The target is an M24 family metallopeptidase from a Euryarchaeota archaeon.

Target sequence: MYHMYCSDVTRTVVVGAASEEQSRMHDTVARAQAAALAKMKPGSKGKSVDAAARDLIDRTKYKGRFIHGLGHSIGLAVHDGGALNPSSDLVLRPNMVFTDEPGVYVPGFGGVRIEDDVLITKKGPRYMSTAPRGLLEL

Starting minibinder: QELRYMVLDSEDERNLLEAALKALDPDADPDDKEELRKAVRKIIEKNGGSPRPLIINIHFSKDGVHIYWREQ

Folding the sequences together gives this model.
């Protein structure tokens, strides 16, 4: 099995030069992802992880545009209880793996999602994917 | 306000995967980015989409590589 196929990764790209608004939208999602990552440690609740990203987005012009949960579990360790969303009471523990995938969607304009797999370790979260997270201009 | 989905044949999927892996590598150069641009543009045009989508999501999973876009 190719390990690059074993993870959920989303990157957002733009064809041509990014406009200021496209860059702002992407930066907002990237910062939300980082905020969620900081909470992805043993003992944290799924809803706290989601809130870290959601509250950041909701303090911007994109309030209300993050319309799904922050992430879900991957693998066998947390199959049925593995949501990181506003109502999740799941307590994160070492060796669990979750997606960290905030997104912002503006009708008529576009959307950004950045998704990485995160391993929860005793010392905190570790990204399992290595692809650059910046907005790639094609 | 729905994202467009496309079904890729195995050649398109392989070409997209190869180009994306190179362009998303930390050591990618401008030629790697241009190859990804060509691969994405070909797929969108082949499936009847706009030749200039503004924002594209490229999703990698155990099931392969998938592309979603929204025309502006």
């Amino acid at each position: 099995m190719y390990h690059m196929y074993c993870s959920d990764v989303t990157r957002t790209v733009v064809v041509g030069a990014a406009s200021e608004e496209q860059s702002r939208m992407h930066d907002t999602v990237a910062r939300a992802q980082a905020a969620a990552l900081a909470k992805m440690k043993p003992g944290s609740k799924g809803k706290s992880v989601d809130a870290a990203a959601r509250d950041l987005i909701d303090r911007t012009k994109y309030k209300g545009r993050f319309i799904h949960g922050l992430g879900h579990s991957i693998g066998l360790a947390v199959h049925d209880g593995g949501a990181l969303n506003p109502s999740s009471d799941l307590v994160l523990r070492p060796n669990m793996v979750f997606t960290d995938e905030p997104g912002v969607y503006v009708p008529g304009f576009g959307g950004v999602r950045i998704e990485d797999d995160v391993l929860i370790t005793k010392k905190g979260p570790r990204y399992m994917s290595t692809a650059p997270r910046g907005l790639l201009e094609l | 306000q729905e994202l467009r989905y496309m079904v890729l044949d195995s050649e398109d999927e392989r070409n997209l995967l190869e180009a994306a892996l190179k362009a998303l590598d930390p050591d990618a150069d401008p030629d790697d980015k241009e190859e990804l641009r060509k691969a994405v543009r070909k797929i969108i045009e082949k499936n009847g989409g706009s030749p200039r989508p503004l924002i594209i999501n490229i999703h990698f999973s155990k099931d392969g590589v998938h592309i979603y876009w929204r025309e502006q």

All structures and binding effects described here were computed, and none is an experimental result.

## Mutant 1

Changing the binder from I to L at position 58, S to E at position 61 and K to A at position 62 left the modelled interaction about the same. Neither the start nor this mutant, altered in its second strand and the following loop, could be placed reliably on the target. The start was kept.

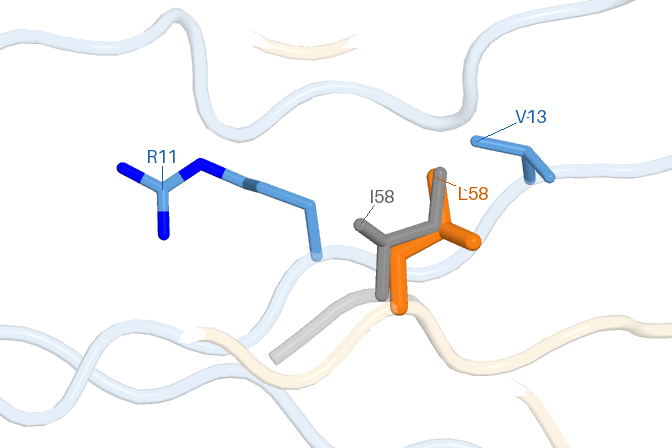
I to L at binder position 58 near target R11 and V13, with the old side chain gray, the new one orange and target residues blue. Only one of the repeated predictions is pictured each time, with dashes for its possible hydrogen bonds; the text follows the consensus of the predictions, so the two can differ.

## Mutant 2

The predicted effect of L to F at position 36, F to H at position 60 and S to R at position 61 was negative. With the binding arrangement still uncertain, no contact could explain the decline.

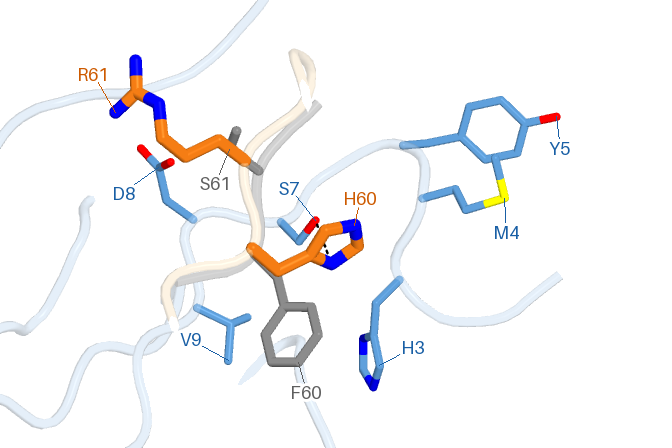
F to H at position 60 and S to R at position 61, near target M4, D8 and V9.

## Mutant 3

Q to E at position 1, I to K at position 58 and G to Q at position 64 weakened the modelled interaction. Again there was no trustworthy complex to interpret, and the start remained the best design so far.

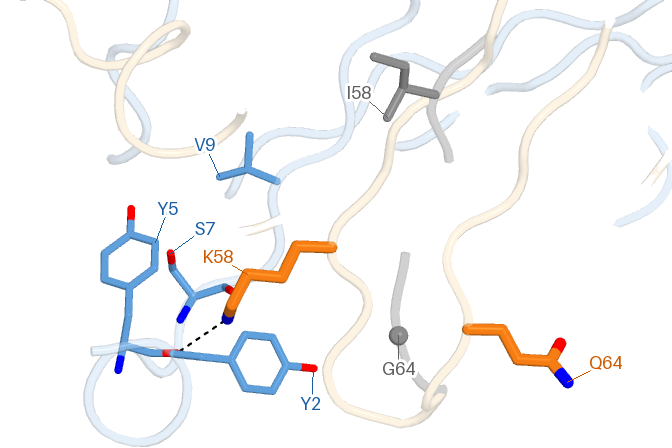
I to K at position 58 and G to Q at position 64 near target Y5, S7 and V9, with the old binder overlaid on the new pose.

## Mutant 4

A single substitution, I to A at position 56, strengthened the modelled interaction. A defined complex emerged, in which A56, on the binder's second strand, formed a backbone hydrogen bond with target V13. Strands must approach closely to pair, and removing the branched isoleucine probably made room. This became the best design so far.

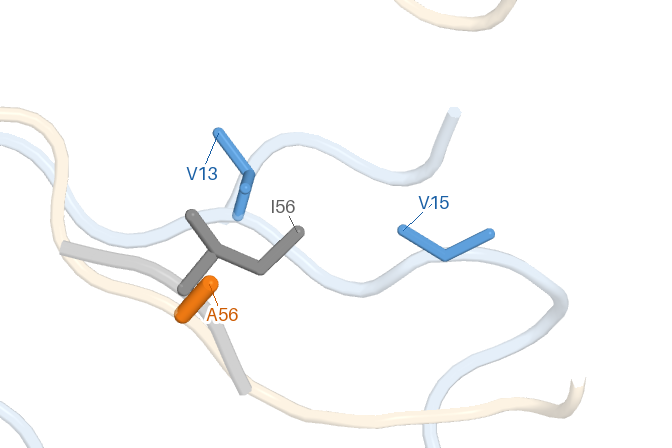
I to A at position 56, near target V13 and V15.

## Mutant 5

I to L at position 55 and E to P at position 71 had a positive predicted effect and were kept. Binder I55 had rested against target T12, V14, Q22 and V112. Leucine retained Q22 and V112 and shifted toward G110, perhaps fitting better because it branches farther from the backbone. P71 grazed target G108, where glutamate had made no lasting contact. Either substitution could have outweighed the loss of binder N57's hydrogen bond to the target R113 backbone.

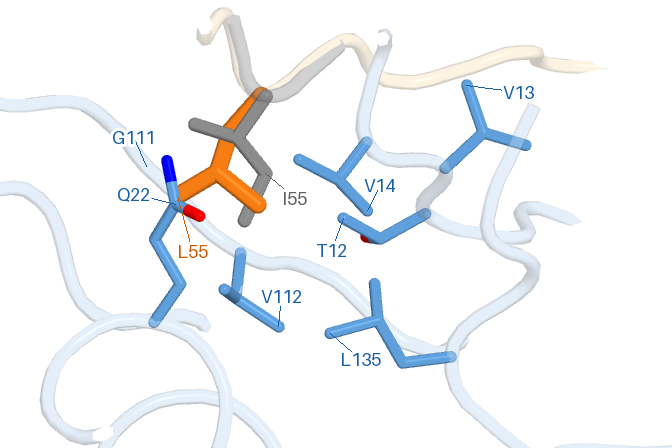
I to L at position 55, near target T12, V14, Q22 and V112.

## Mutant 6

With I to L at position 44, H to K at position 59 and F to Y at position 60, the modelled interaction got weaker. Binder K59 exchanged histidine's hydrogen bond to target D8 for packing there and a salt bridge to E115. Y60 held onto target V9 but lost M4, while position 44 still only brushed target V15. These contacts did not clearly explain the decline, and the mutant was dropped.

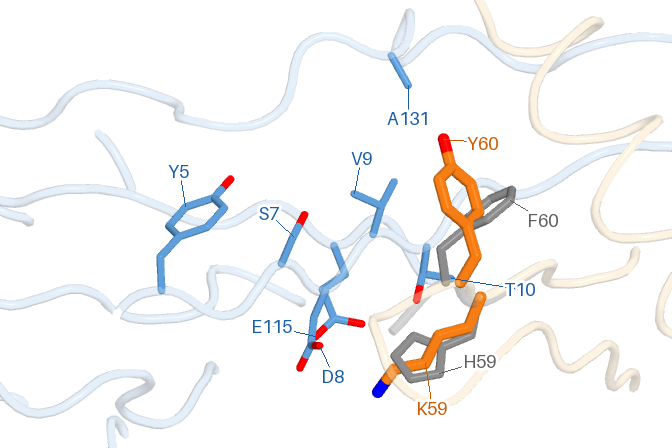
H to K at position 59 and F to Y at position 60, near target D8, V9 and E115.

## Mutant 7

The combination of L to D at position 54, Y to Q at position 68 and R to W at position 70 had a negative predicted effect. Binder D54 kept the backbone bond to target V15, Q68 gained a hydrogen bond to target R113, and W70 lay against target Y105 and G111 instead of Y105 and G110. However, binder H59 lost its bond to target D8. Aspartate's poor fit to strands may also have counted against this discarded mutant.

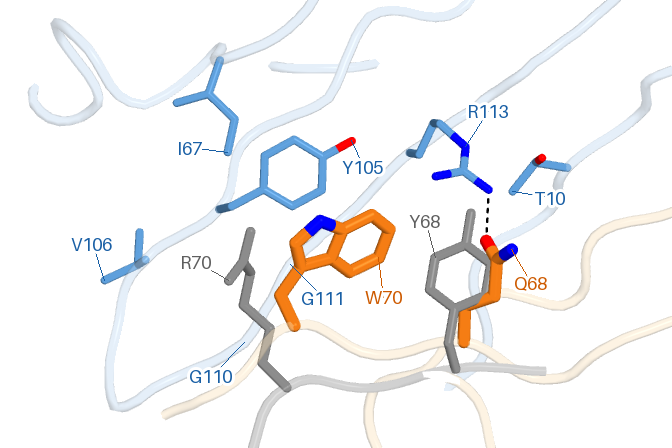
R to W at position 70 and Y to Q at position 68, near target Y105, G111 and R113.

## Mutant 8

L to E at position 3 and S to N at position 61 made the modelled interaction stronger, giving a new best design so far. Binder L3 had lacked a steady partner, whereas E3 formed a salt bridge with target R113. N61, like serine, only skimmed target S7 and D8. The charge pair was the likelier cause, though it was not tested alone.

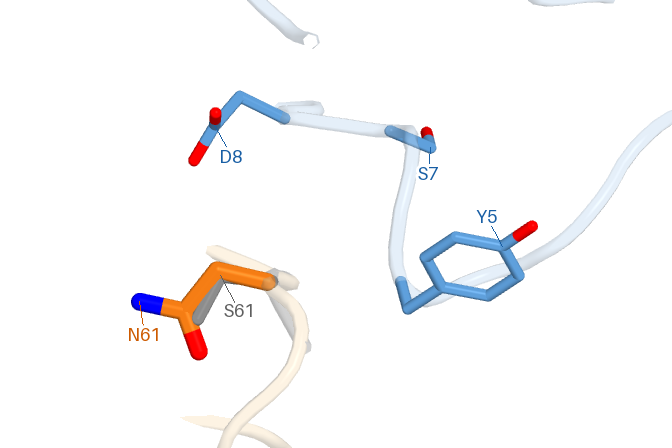
S to N at position 61, near target Y5, S7 and D8.

## Mutant 9

Q to K at position 1 with R to I at position 37 had a strongly negative predicted effect, and the binder could no longer be placed reliably. Its Q1 had only grazed target I67, but R37, in the second helix, had leaned on target L138 and hydrogen-bonded to its backbone. Isoleucine's side chain cannot make that bond, which may explain the loss. Both substitutions were dropped.

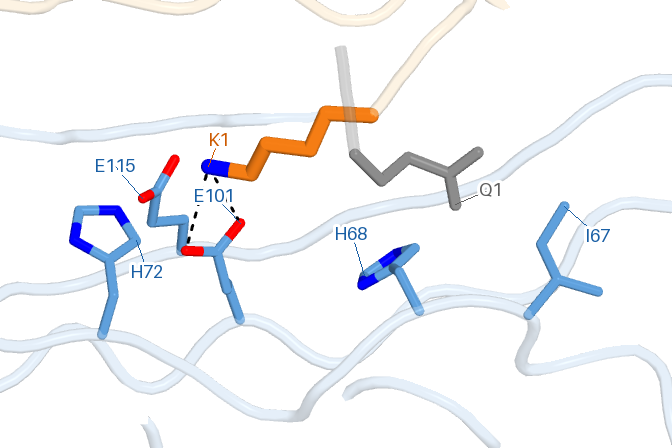
Q to K at position 1, near target I67, H68 and E115.

## Mutant 10

The predicted effect was neutral for R to V at position 41 and F to Y at position 60. The shorter V41 loosened the binder's contact with target V15, while Y60 preserved both packing and backbone bonding with target V9. New contacts from binder P26 and K33 may have compensated. The best design so far stood.

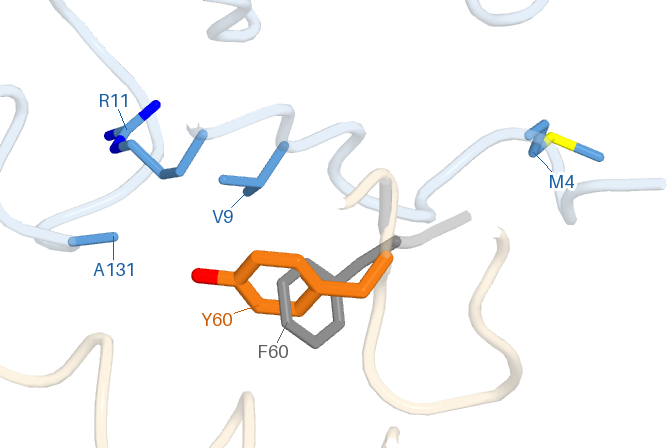
F to Y at position 60, near target M4, V9 and R11.

## Mutant 11

L to F at position 24, H to K at position 59 and F to Y at position 60 strengthened the modelled interaction and were carried forward. In the binder's first helix, L24 had reached only target R11; the larger ring also covered the hydrophobic V13 and L136. K59 replaced a hydrogen bond with salt bridges to target D8 and E115, despite the nearby positive R113, and Y60 stayed on target V9. The last two substitutions had also appeared in mutant 6, so the different outcome probably reflected their partners or the changed background.

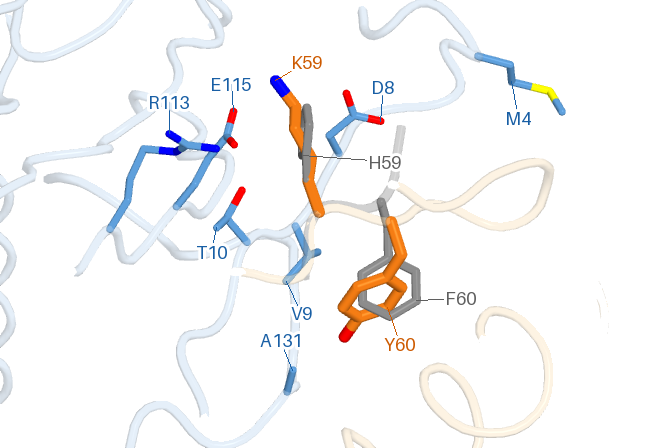
H to K at position 59 and F to Y at position 60, near target D8, V9, R113 and E115.

## Mutant 12

The modelled interaction became much weaker with P to F at position 26 and L to K at position 54, so neither was kept. Binder K54 retained the backbone bond to target V15, but F26 lost proline's contact with target T130, and binder F24 came away from target R11 and V13. Replacing the rigid proline may have disturbed the loop and its neighboring helix.

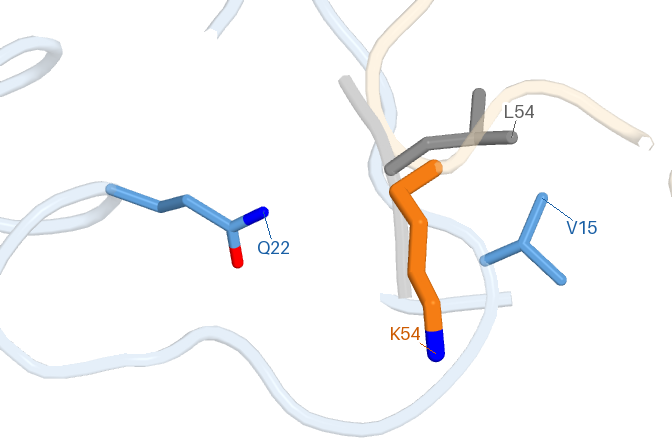
L to K at position 54, near target V15 and Q22.

## Mutant 13

P to G at position 53 and R to V at position 70 gave a positive predicted effect. Binder P53 had only hovered by the target, whereas the G53 backbone hydrogen-bonded to target V15 and Q22. Glycine offers flexibility and the backbone NH that proline lacks, which plausibly extended the strand pairing. Compact V70 settled against target Y105, G110 and G111, where arginine had no lasting contact in the preceding design. Both were carried forward.

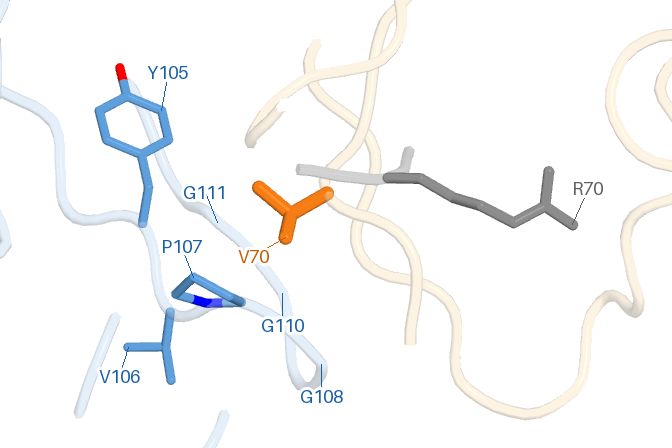
R to V at position 70, near target Y105, G110 and G111.

## Mutant 14

F to Y at position 24 and N to Y at position 61 weakened the modelled interaction and were discarded. Binder Y24 traded target V13 for A131, perhaps because its hydroxyl suited the hydrophobic patch poorly. N61 had by now acquired a hydrogen bond to target D8, which the bulky tyrosine lost.

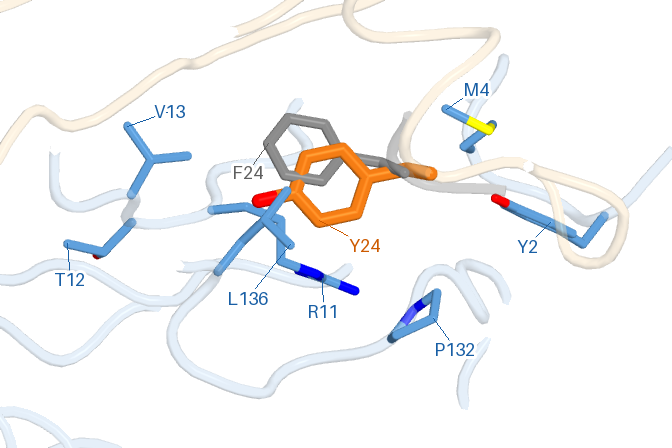
F to Y at position 24, near target R11, V13 and L136.

## Mutant 15

A large negative effect was predicted for I to M at position 44 with N to H at position 61. Binder M44 lost a faint contact with target V15, and H61 lost the bond to target D8. Hydrogen bonds from binder N57 to target G111 and binder Y68 to target R113 also vanished, suggesting a wider disturbance. The best design so far was unchanged.

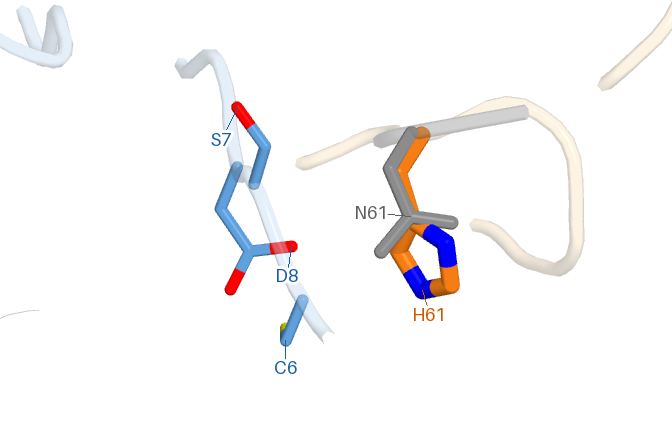
N to H at position 61, near target C6, S7 and D8.

## Mutant 16

After P to I at position 51 and L to R at position 54, the modelled interaction was weaker. Binder I51 sat more firmly against target V15 than proline had, but R54 lost the backbone bond to that residue, and binder N57 and Y68 lost bonds as in mutant 15. The extra packing apparently could not offset these losses, and the mutant was dropped.

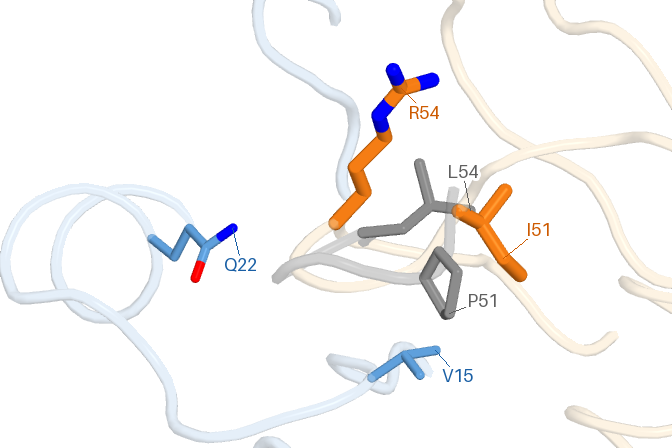
L to R at position 54 and P to I at position 51, near target V15 and Q22.

## Mutant 17

F to L at position 24 and Y to F at position 68 left the modelled interaction essentially unchanged. Binder L24 gave up target V13 and L136, while F68 exchanged a hydrogen bond to target R113 for packing against R113 and Y105. The effects may have cancelled, or both may have been small. Neither substitution was adopted.

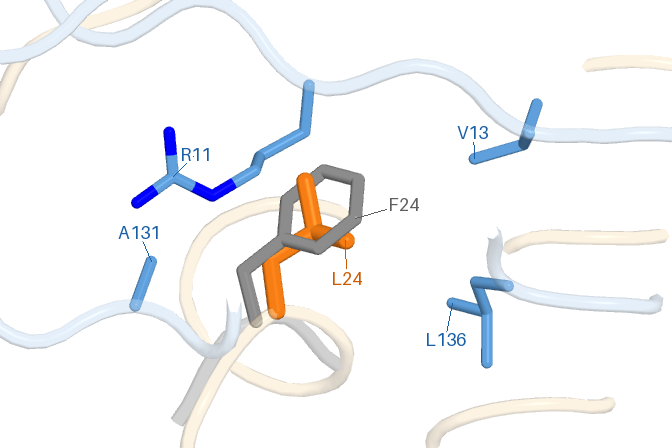
F to L at position 24, near target R11, V13 and L136.

## Mutant 18

Y to W at position 5, A to R at position 56 and Y to F at position 60 sharply weakened the modelled interaction and were not kept. Binder W5 lost a slight contact with target R113, and F60 added one with target M4. R56 kept its backbone bond to target V13, but binder L54 and F24 lost their contacts with target V15 and V13, respectively. Together with mutant 4, this suggested crowding at position 56.

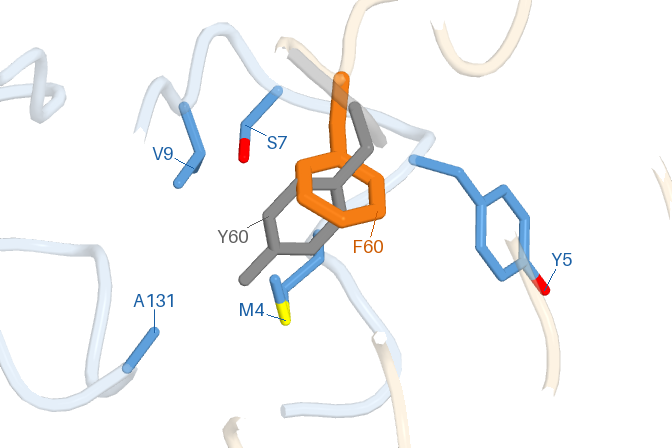
Y to F at position 60, near target M4 and V9.

## Mutant 19

The predicted effect of D to Q at position 31, R to V at position 41 and L to Q at position 54 was positive, and all were kept. Binder position 31 stayed clear of the target, V41 maintained packing against target V15, and Q54 preserved the backbone bond to it. Binder K33 gained contacts with target E137 and L138, while binder R37, N57 and Y68 lost hydrogen bonds. This exchange offered no clear explanation for the gain.

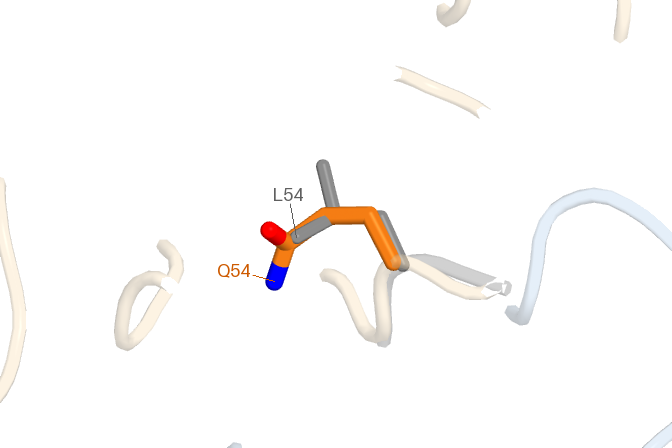
L to Q at position 54, with no target residue close enough to be drawn.

## What the predictions favor

Mutant 19 was the best design overall, with a confidently modelled interface and a far stronger predicted interaction than the start.

Final sequence: QEERYMVLDSEDERNLLEAALKAFDPDADPQDKEELRKAVVKIIEKNGGSPRGQLANIKYNKDGVHIYWVPQ

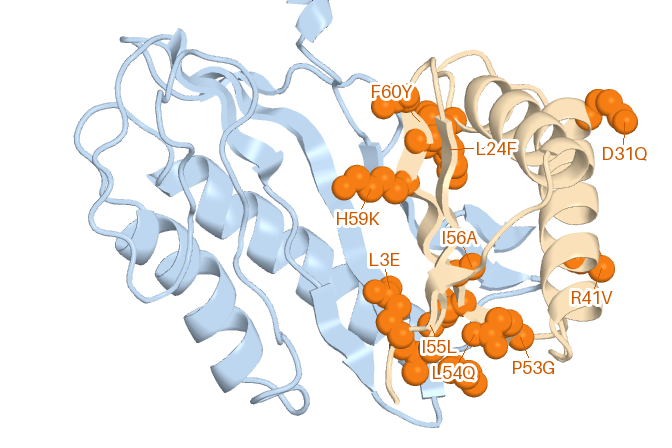
The final complex, with the target pale blue, the binder pale orange and side chains that differ from the start as orange spheres.

The predictions favored a binder strand, positions 53 to 60, paired through its backbone with target V9, R11, V13 and V15. Alanine at binder position 56 had the clearest support, since it was tested alone. The other preferences came from combined substitutions: glycine at 53, leucine at 55 and an uncharged residue at 54.

Around that strand, the favored binder placed a hydrophobic side chain at 24 by target R11, V13 and L136, proline at 26 against target T130 and P132, and compact valine at 70 against target Y105. Its second helix, including K33 and R37, rested on target L138. Polar partners completed the interface: binder E3 for target R113, K59 for target E115 and N61 for target D8.

The features to avoid, on these predictions, were bulk at binder position 56, charge at 54, aromatic rings at 61, and the loss of P26 or R37.